# Mutations in a minibinder against ParE

The target is the plasmid stabilization protein ParE.

Target sequence: MNVGGFRLSAPAEAELDRILDWSEEQFHAVGRMRYAALLVQAMQDLADDPQREGVGWVRPVKHPVGVYHAWHSRDHVPDPAERVHDPRHAVVFRIAEDGVADILGFVHDHMLRGRALRRIVRGNPFAPH

Starting binder sequence: RRRTRGEDDAEADELFRRLHENASRRLSKVNPGLAAGLDRVYEEKRKPRPVIDWLAVQIRRHPEHARILSRYYIAFRLTMSPLLR

Predicted complex (target, then binder):
Amino acid sequence: MNVGGFRLSAPAEAELDRILDWSEEQFHAVGRMRYAALLVQAMQDLADDPQREGVGWVRPVKHPVGVYHAWHSRDHVPDPAERVHDPRHAVVFRIAEDGVADILGFVHDHMLRGRALRRIVRGNPFAPH
Amino acid sequence: RRRTRGEDDAEADELFRRLHENASRRLSKVNPGLAAGLDRVYEEKRKPRPVIDWLAVQIRRHPEHARILSRYYIAFRLTMSPLLR
């Protein structure tokens, strides 16, 4: 899915669907809507400013990837009544040569970060070798 | 306790209505014509797929509004995905 200054890789889109299905199971359809709105906001925010507060650049492989916890975008969701206050995921991305943010995947707070990042990057169509 | 089909449909309809209301309100601040178009497709079709398809067309037609149109296109797709199966 390629819109709005970022592109979701196929693996990232599949992971996002799983995250949102979980949110719906826990918090009903409204919870799914709110978490989707937050994650879209986070992806747009990091695409607008890859150096924004909360972005960390790491090298799980030869080339760097950005990690941005959705918590840093929680107050950018326009309607306060629709905000998520305790998000549990970070967005994993890189900036492509054309300036678009390529979304590689998502990491939950409880994952082993180094292992999760290597798994996300390995074989990802948007990641360099 | 399992919910009835009517209760599930009502919850999905309310969610679809909230998404439309949010998108229409935000679009009206930047392009009232687009907000009116969104309202028309919502009122005439009353289904997520036609609204999603309409937004995809408007993203291509209005690059100056691609960011806000993309936000709601993705929001509708992700939120209503279970109903698109």
């Amino acid at each position: 899915m390629n819109v709005g200054g970022f592109r979701l890789s196929a693996p990232a889109e599949a992971e996002l669907d799983r995250i949102l299905d979980w949110s719906e199971e826990q918090f009903h359809a409204v919870g799914r809507m709110r978490y989707a709105a937050l994650l879209v906001q986070a992806m747009q925010d990091l695409a607008d400013d890859p150096q924004r507060e909360g972005v960390g650049w790491v090298r799980p492989v030869k080339h760097p990837v950005g990690v941005y916890h959705a918590w840093h975008s929680r107050d950018h969701v326009p309607d306060p009544a629709e905000r998520v206050h305790d998000p549990r995921h970070a967005v994993v991305f890189r900036i492509a040569e054309d300036g678009v943010a390529d979304i590689l995947g998502f990491v939950h707070d409880h994952m082993l970060r180094g292992r999760a990042l290597r798994r996300i990057v390995r074989g990802n169509p948007f990641a360099p070798h | 306790r399992r919910r009835t089909r009517g209760e599930d449909d009502a919850e999905a309809d309310e969610l679809f209505r909230r998404l439309h209301e949010n998108a229409s309100r935000r679009l009206s601040k930047v392009n009232p014509g687009l907000a009116a178009g969104l309202d028309r497709v919502y009122e005439e079709k009353r289904k997520p797929r036609p609204v999603i398809d309409w937004l995809a067309v408007q993203i291509r037609r209005h690059p100056e509004h691609a960011r806000i149109l993309s936000r709601y296109y993705i929001a509708f797709r992700l939120t209503m995905s279970p109903l698109l199966r």

Every structure and every effect on binding described here is predicted by computation, not measured.

## Round 1: Leu15 to Trp

With tryptophan in place of Leu15, predicted affinity falls. The leucine, on the binder's first helix, lies against target Ala29 and Met33, while the variant cannot be placed reliably. The indole is probably too bulky here.

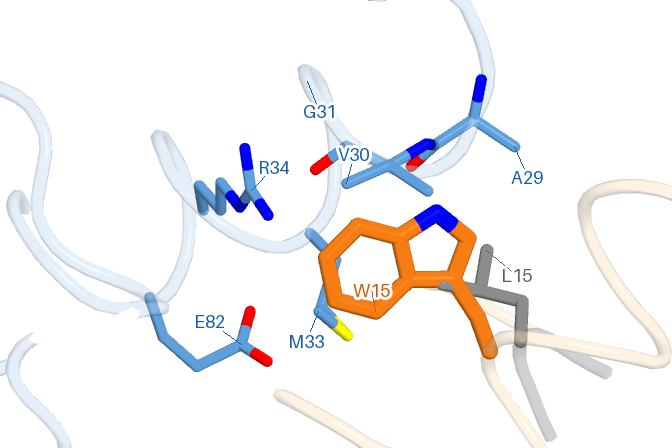
Tryptophan (orange) in place of Leu15 (gray), overlaid on the earlier pose near target Ala29, Val30 and Met33 (blue). Here and below, any dashes link polar atoms that lie close in one sampled model; only those that persist from model to model count as bonds in the text.

## Round 2: Glu11 to His, Arg85 to His

Histidines in place of Glu11 and Arg85 rank lower. Binder Glu11 touches target Ala29, whereas the binder's terminal Arg85 has no steady partner. The variant docks uncertainly, and the contacts don't explain the loss.

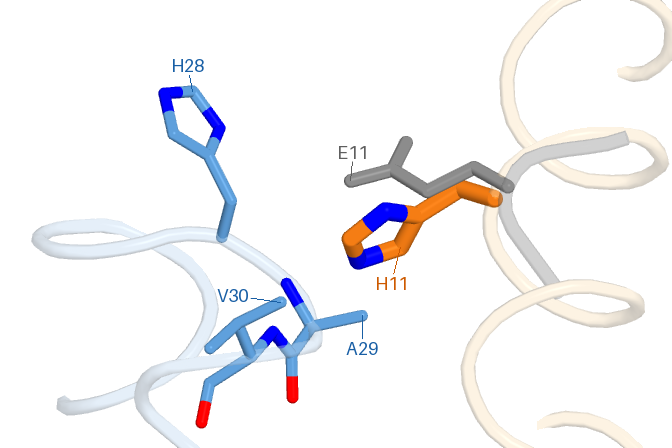
Histidine in place of Glu11, overlaid on the earlier pose beside target His28, Ala29 and Val30.

## Round 3: Arg18 to Glu, Arg67 to Lys

Glutamate in place of Arg18 and lysine in place of Arg67 decrease predicted affinity sharply. Binder Arg18 forms a salt bridge with target Glu82, and Arg67, on the binder's fourth helix, forms another with target Asp48. No dependable pose emerges. Repulsion from Glu82 may outweigh any attraction to nearby target Arg34, though this round cannot separate the mutations.

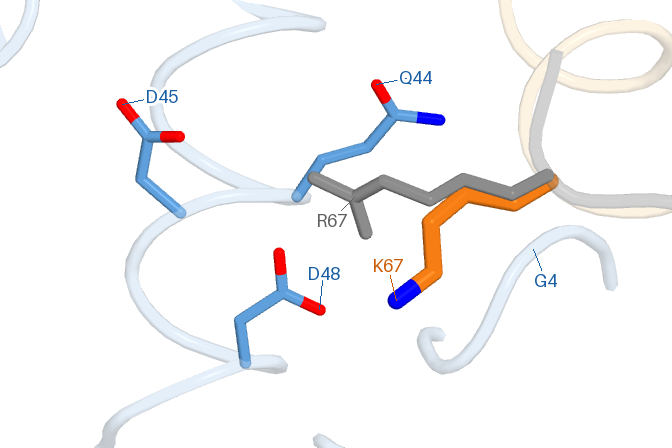
Lysine in place of Arg67, overlaid on the earlier pose near target Gln44 and Asp48.

## Round 4: Arg67 to Lys, Thr79 to Ser

Lysine in place of Arg67, now with serine in place of Thr79, ranks lower. Binder Thr79 rests against target Met33, and its backbone hydrogen-bonds to target Arg32. Serine lacks threonine's methyl group and may pack less well, but the variant's placement is uncertain.

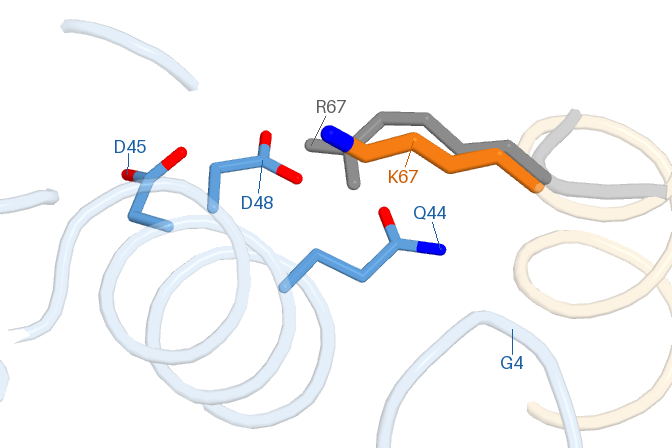
Lysine in place of Arg67, superimposed on the earlier pose by target Gln44, Asp45 and Asp48.

## Round 5: Arg67 to Lys, Ser70 to Ala

With lysine in place of Arg67 and alanine in place of Ser70, predicted affinity is essentially unchanged. Lysine preserves the contacts with target Gln44 and Asp48. Alanine still touches target Val3 but loses serine's hydrogen bond to the backbone of target Gly4. Both seem tolerable, which points toward the mutations at binder positions 18 and 79 as the trouble in the previous two rounds. The start remains the working design.

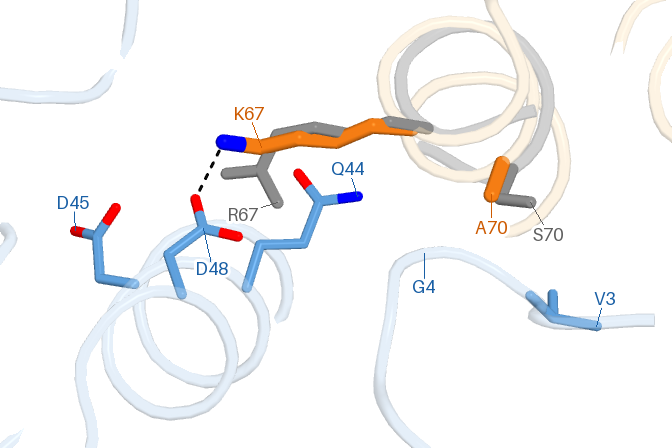
Lysine in place of Arg67 and alanine in place of Ser70, with target Val3, Gly4, Gln44 and Asp48.

## Round 6: Asn22 to Arg, Ser70 to Leu

Arginine in place of Asn22 and leucine in place of Ser70 rank lower. Binder Asn22 only grazes target Asp79 and Glu82, while binder Ser70 sits close to the target's backbone. Leucine may crowd that spot, but no reliable pose is available and either mutation could be responsible.

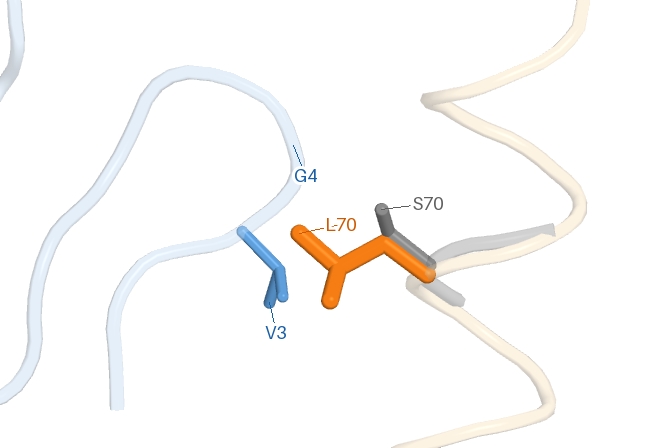
Leucine in place of Ser70, overlaid on the earlier pose beside target Val3 and Gly4.

## Round 7: Leu15 to Val, Arg77 to Ala

With valine in place of Leu15 and alanine in place of Arg77, predicted affinity decreases. The original side chains reach target Ala29 and Met33, and target Met1, respectively; the new contacts are unresolved. Beta-branched valine may suit the helix poorly, or the arginine may be missed.

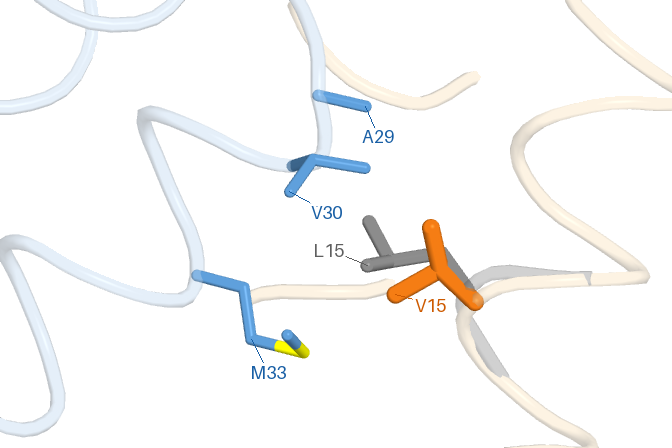
Valine in place of Leu15, overlaid on the earlier pose near target Ala29, Val30 and Met33.

## Round 8: Ile74 to Val, Leu78 to Asp

Valine in place of Ile74 and aspartate in place of Leu78 rank far lower. Binder Ile74 meets target Met1, Val3, Phe6 and Val40, and binder Leu78 nestles among target Leu16, Leu20 and Ala36. The variant finds no convincing fit. Burying a carboxylate in this hydrophobic patch is the likelier cost, although the shorter valine may contribute.

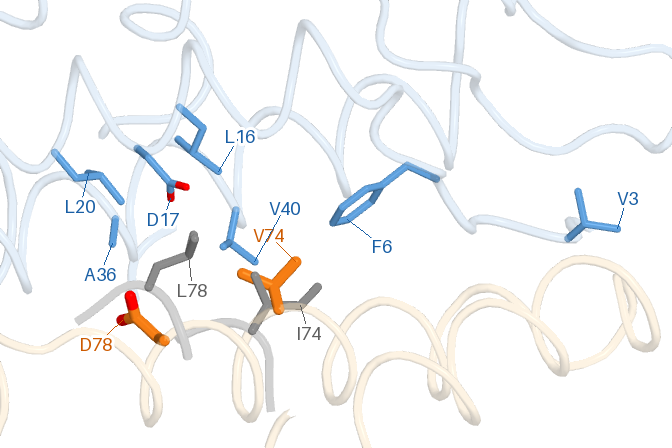
Aspartate in place of Leu78 and valine in place of Ile74, with target Phe6, Leu16, Leu20 and Val40.

## Round 9: Arg67 to Ser

Serine in place of Arg67 decreases predicted affinity. The pose is uncertain, but serine is short and neutral, so it cannot supply the salt bridge to target Asp48 that both arginine and lysine make.

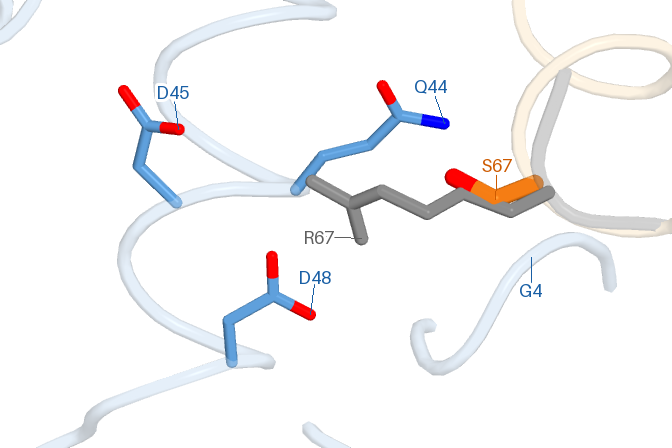
Serine in place of Arg67, overlaid on the earlier pose near target Gln44 and Asp48.

## Round 10: Arg67 to Pro, Thr79 to Ser

Proline in place of Arg67 with serine in place of Thr79 ranks lower. Proline offers target Asp48 no charge and may disturb the helix, while serine offers target Met33 less surface. With no trustworthy pose, both explanations remain open.

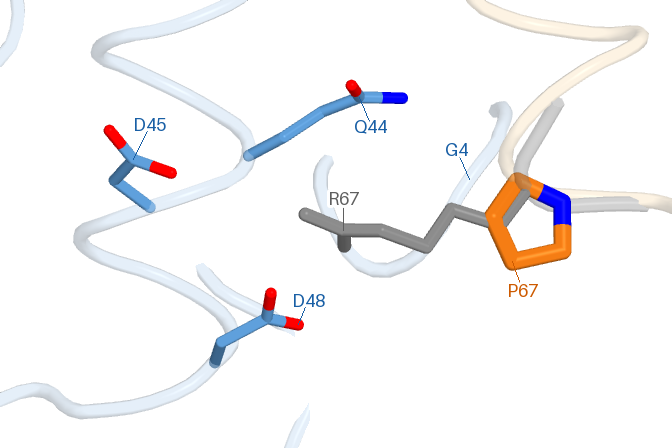
Proline in place of Arg67, overlaid on the earlier pose near target Gln44 and Asp48.

## Round 11: Ser70 to Ile

With isoleucine in place of Ser70, predicted affinity falls. The variant has no settled placement. Since alanine also gives up the hydrogen bond to target Gly4 and appears tolerated, bulk is the more plausible problem, consistent with the leucine variant.

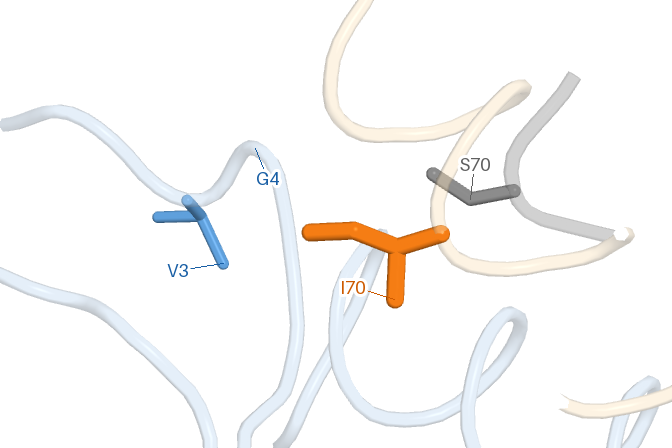
Isoleucine in place of Ser70, with target Val3 and Gly4.

## Round 12: Leu15 to Ala

With alanine in place of Leu15, predicted affinity rises substantially, and this becomes the working design. Alanine keeps the contact with target Ala29 and trades target Met33 for Val30. Binder Glu11 shifts from target Ala29 to His28, while binder Arg3 gains contact with that histidine and a hydrogen bond to the backbone of target Glu24. A small, helix-friendly side chain seems to let the first helix seat better, which would also fit the tryptophan and valine results.

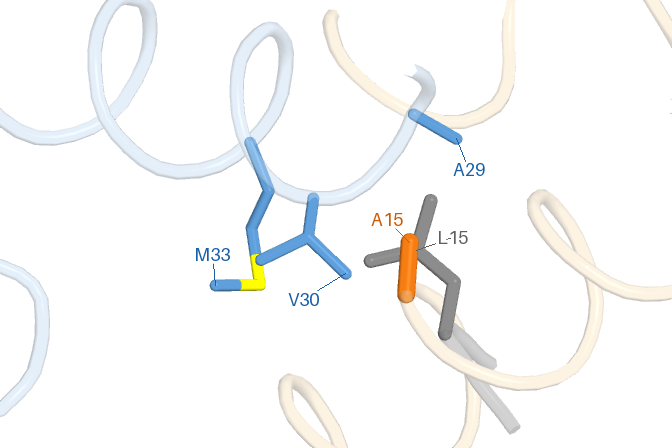
Alanine in place of Leu15, with target Ala29, Val30 and Met33.

## Round 13: Arg77 to Leu, Thr79 to Ser

Leucine in place of Arg77 and serine in place of Thr79 rank far below the new working design. Beforehand, binder Arg77 only brushes target Met1, while binder Thr79 engages target Arg32 and Met33. The binder now docks differently, and neither new residue holds a steady contact. Every variant with this serine loses ground, though it is never tested alone.

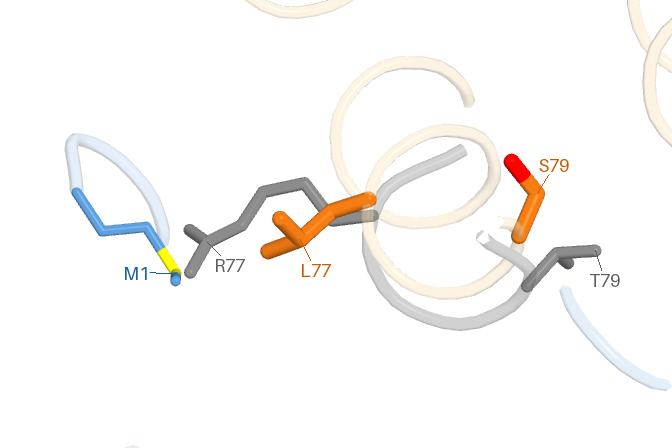
Serine in place of Thr79 and leucine in place of Arg77 near target Met1, with the old binder overlaid on the new pose.

## Round 14: Ala15 to Tyr, Ser81 to His

With tyrosine in place of Ala15 and histidine in place of Ser81, predicted affinity falls steeply. No clear pose remains. Tyrosine probably undoes alanine's close fit against target Ala29 and Val30. Binder Ser81 scarcely reaches target Asp17 and Arg32, but a larger histidine could also interfere.

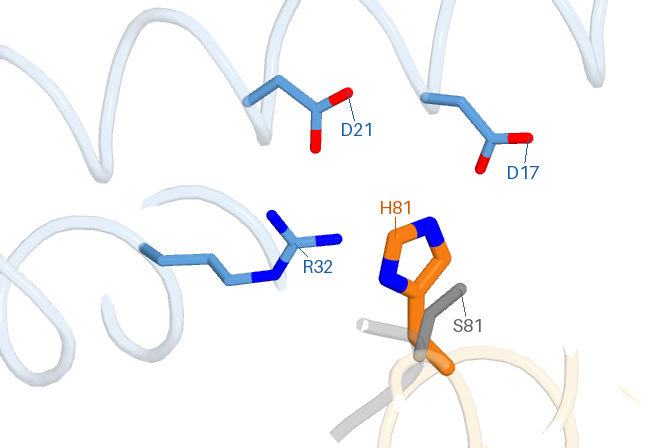
Histidine in place of Ser81, with target Asp17, Asp21 and Arg32.

## Round 15: Arg71 to Gly

Glycine in place of Arg71 ranks lower. The arginine hydrogen-bonds to target Gln41 and Gln44 and leans on target Pro78. Glycine, in an altered pose, merely skims target Phe6. Losing the side chain likely costs those contacts and may loosen the helix.

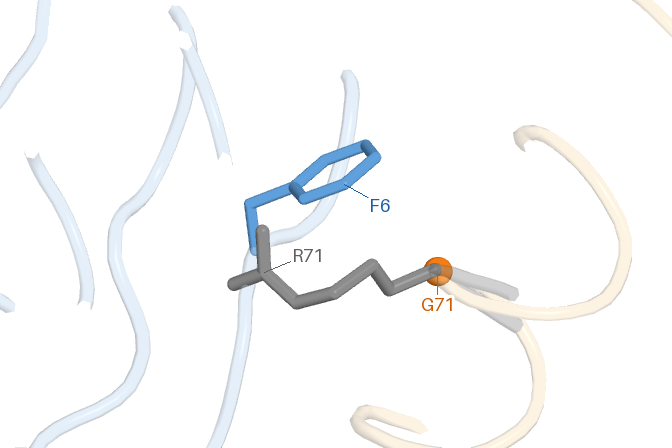
Glycine in place of Arg71 near target Phe6, with the old binder overlaid on the new pose.

## Round 16: Asn22 to Ser, Ala75 to Val

Serine in place of Asn22 and valine in place of Ala75 increase predicted affinity, and both join the working design. Where alanine has no steady contact, valine reaches target Ala37 and Val40, extending the hydrophobic face. Serine gives up asparagine's hydrogen bond to target Glu82 and most of its contact with target Asp79. Elsewhere, binder Ser70 gains a hydrogen bond to target Gln44. The added packing is a plausible source of the gain, but neither mutation is isolated.

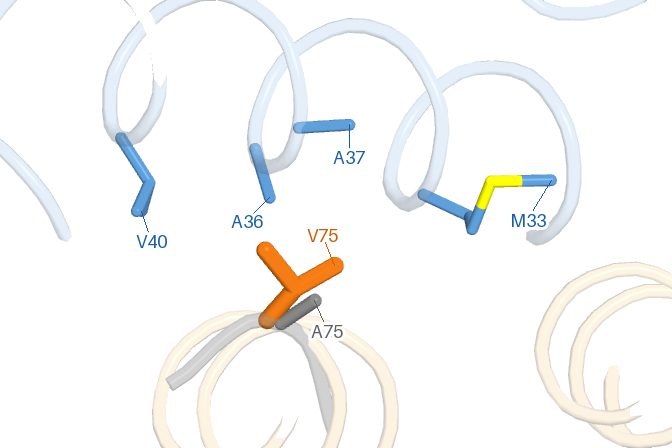
Valine in place of Ala75, with target Met33, Ala36, Ala37 and Val40.

## Round 17: Asp8 to Arg, Arg71 to Tyr

Arginine in place of Asp8 and tyrosine in place of Arg71 rank higher, and both are kept. Binder Arg71 by now engages only target Gln44. Tyrosine spreads across target Ala37, Val40, Gln41, Gln44 and Pro78, and hydrogen-bonds to the Ala37 backbone. A ring with a hydroxyl seems well suited to this partly polar surface. Binder position 8 has no steady target contact before or after, though an indirect contribution remains possible.

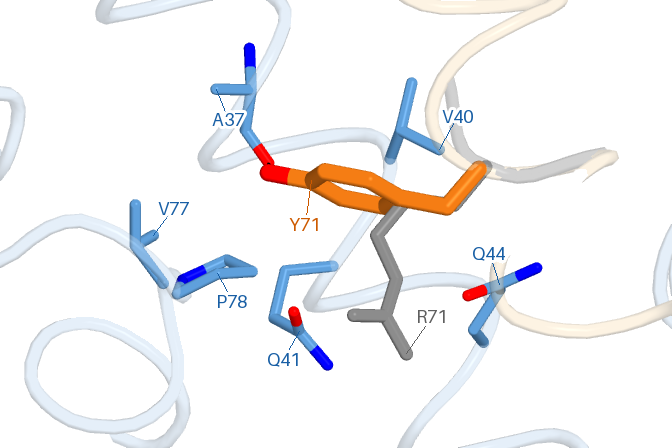
Tyrosine in place of Arg71, with target Ala37, Val40, Gln41, Gln44 and Pro78.

## The final design

The best design carries Arg8, Ala15, Ser22, Tyr71 and Val75. It ranks far above the start, and its interface is confidently predicted.

Final binder sequence: RRRTRGERDAEADEAFRRLHESASRRLSKVNPGLAAGLDRVYEEKRKPRPVIDWLAVQIRRHPEHARILSYYYIVFRLTMSPLLR

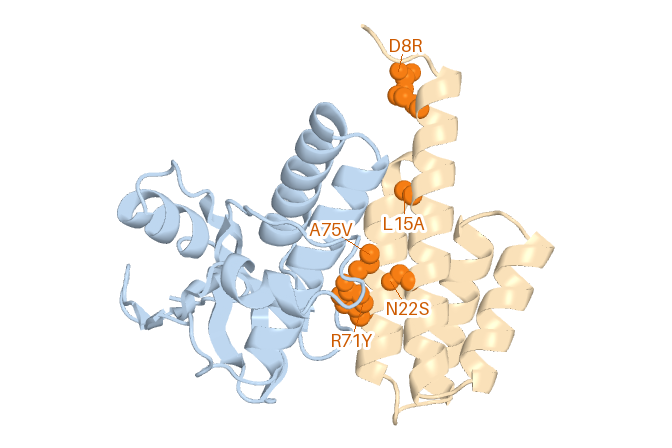
The final complex, with the target pale blue, the binder pale orange and side chains that differ from the start as orange spheres.

## What ParE wants from a binder

The predictions favor a hydrophobic face on the binder's fourth helix: Ile74, Val75 and Leu78 covering target Phe6, Leu16, Leu20, Ala37 and Val40, flanked by binder Tyr71 and Thr79. They favor arginine or lysine at binder position 67, opposite target Asp48, and probably arginine at 18, opposite target Glu82. Where the chains approach closely, small residues do best: alanine at binder position 15, and serine or alanine at 70.

They disfavor bulk at binder positions 15 and 70, loss of the positive charge at 67, and glycine at 71. On the weaker evidence of paired mutations, they also argue against acidic residues at 18 or 78 and serine at 79.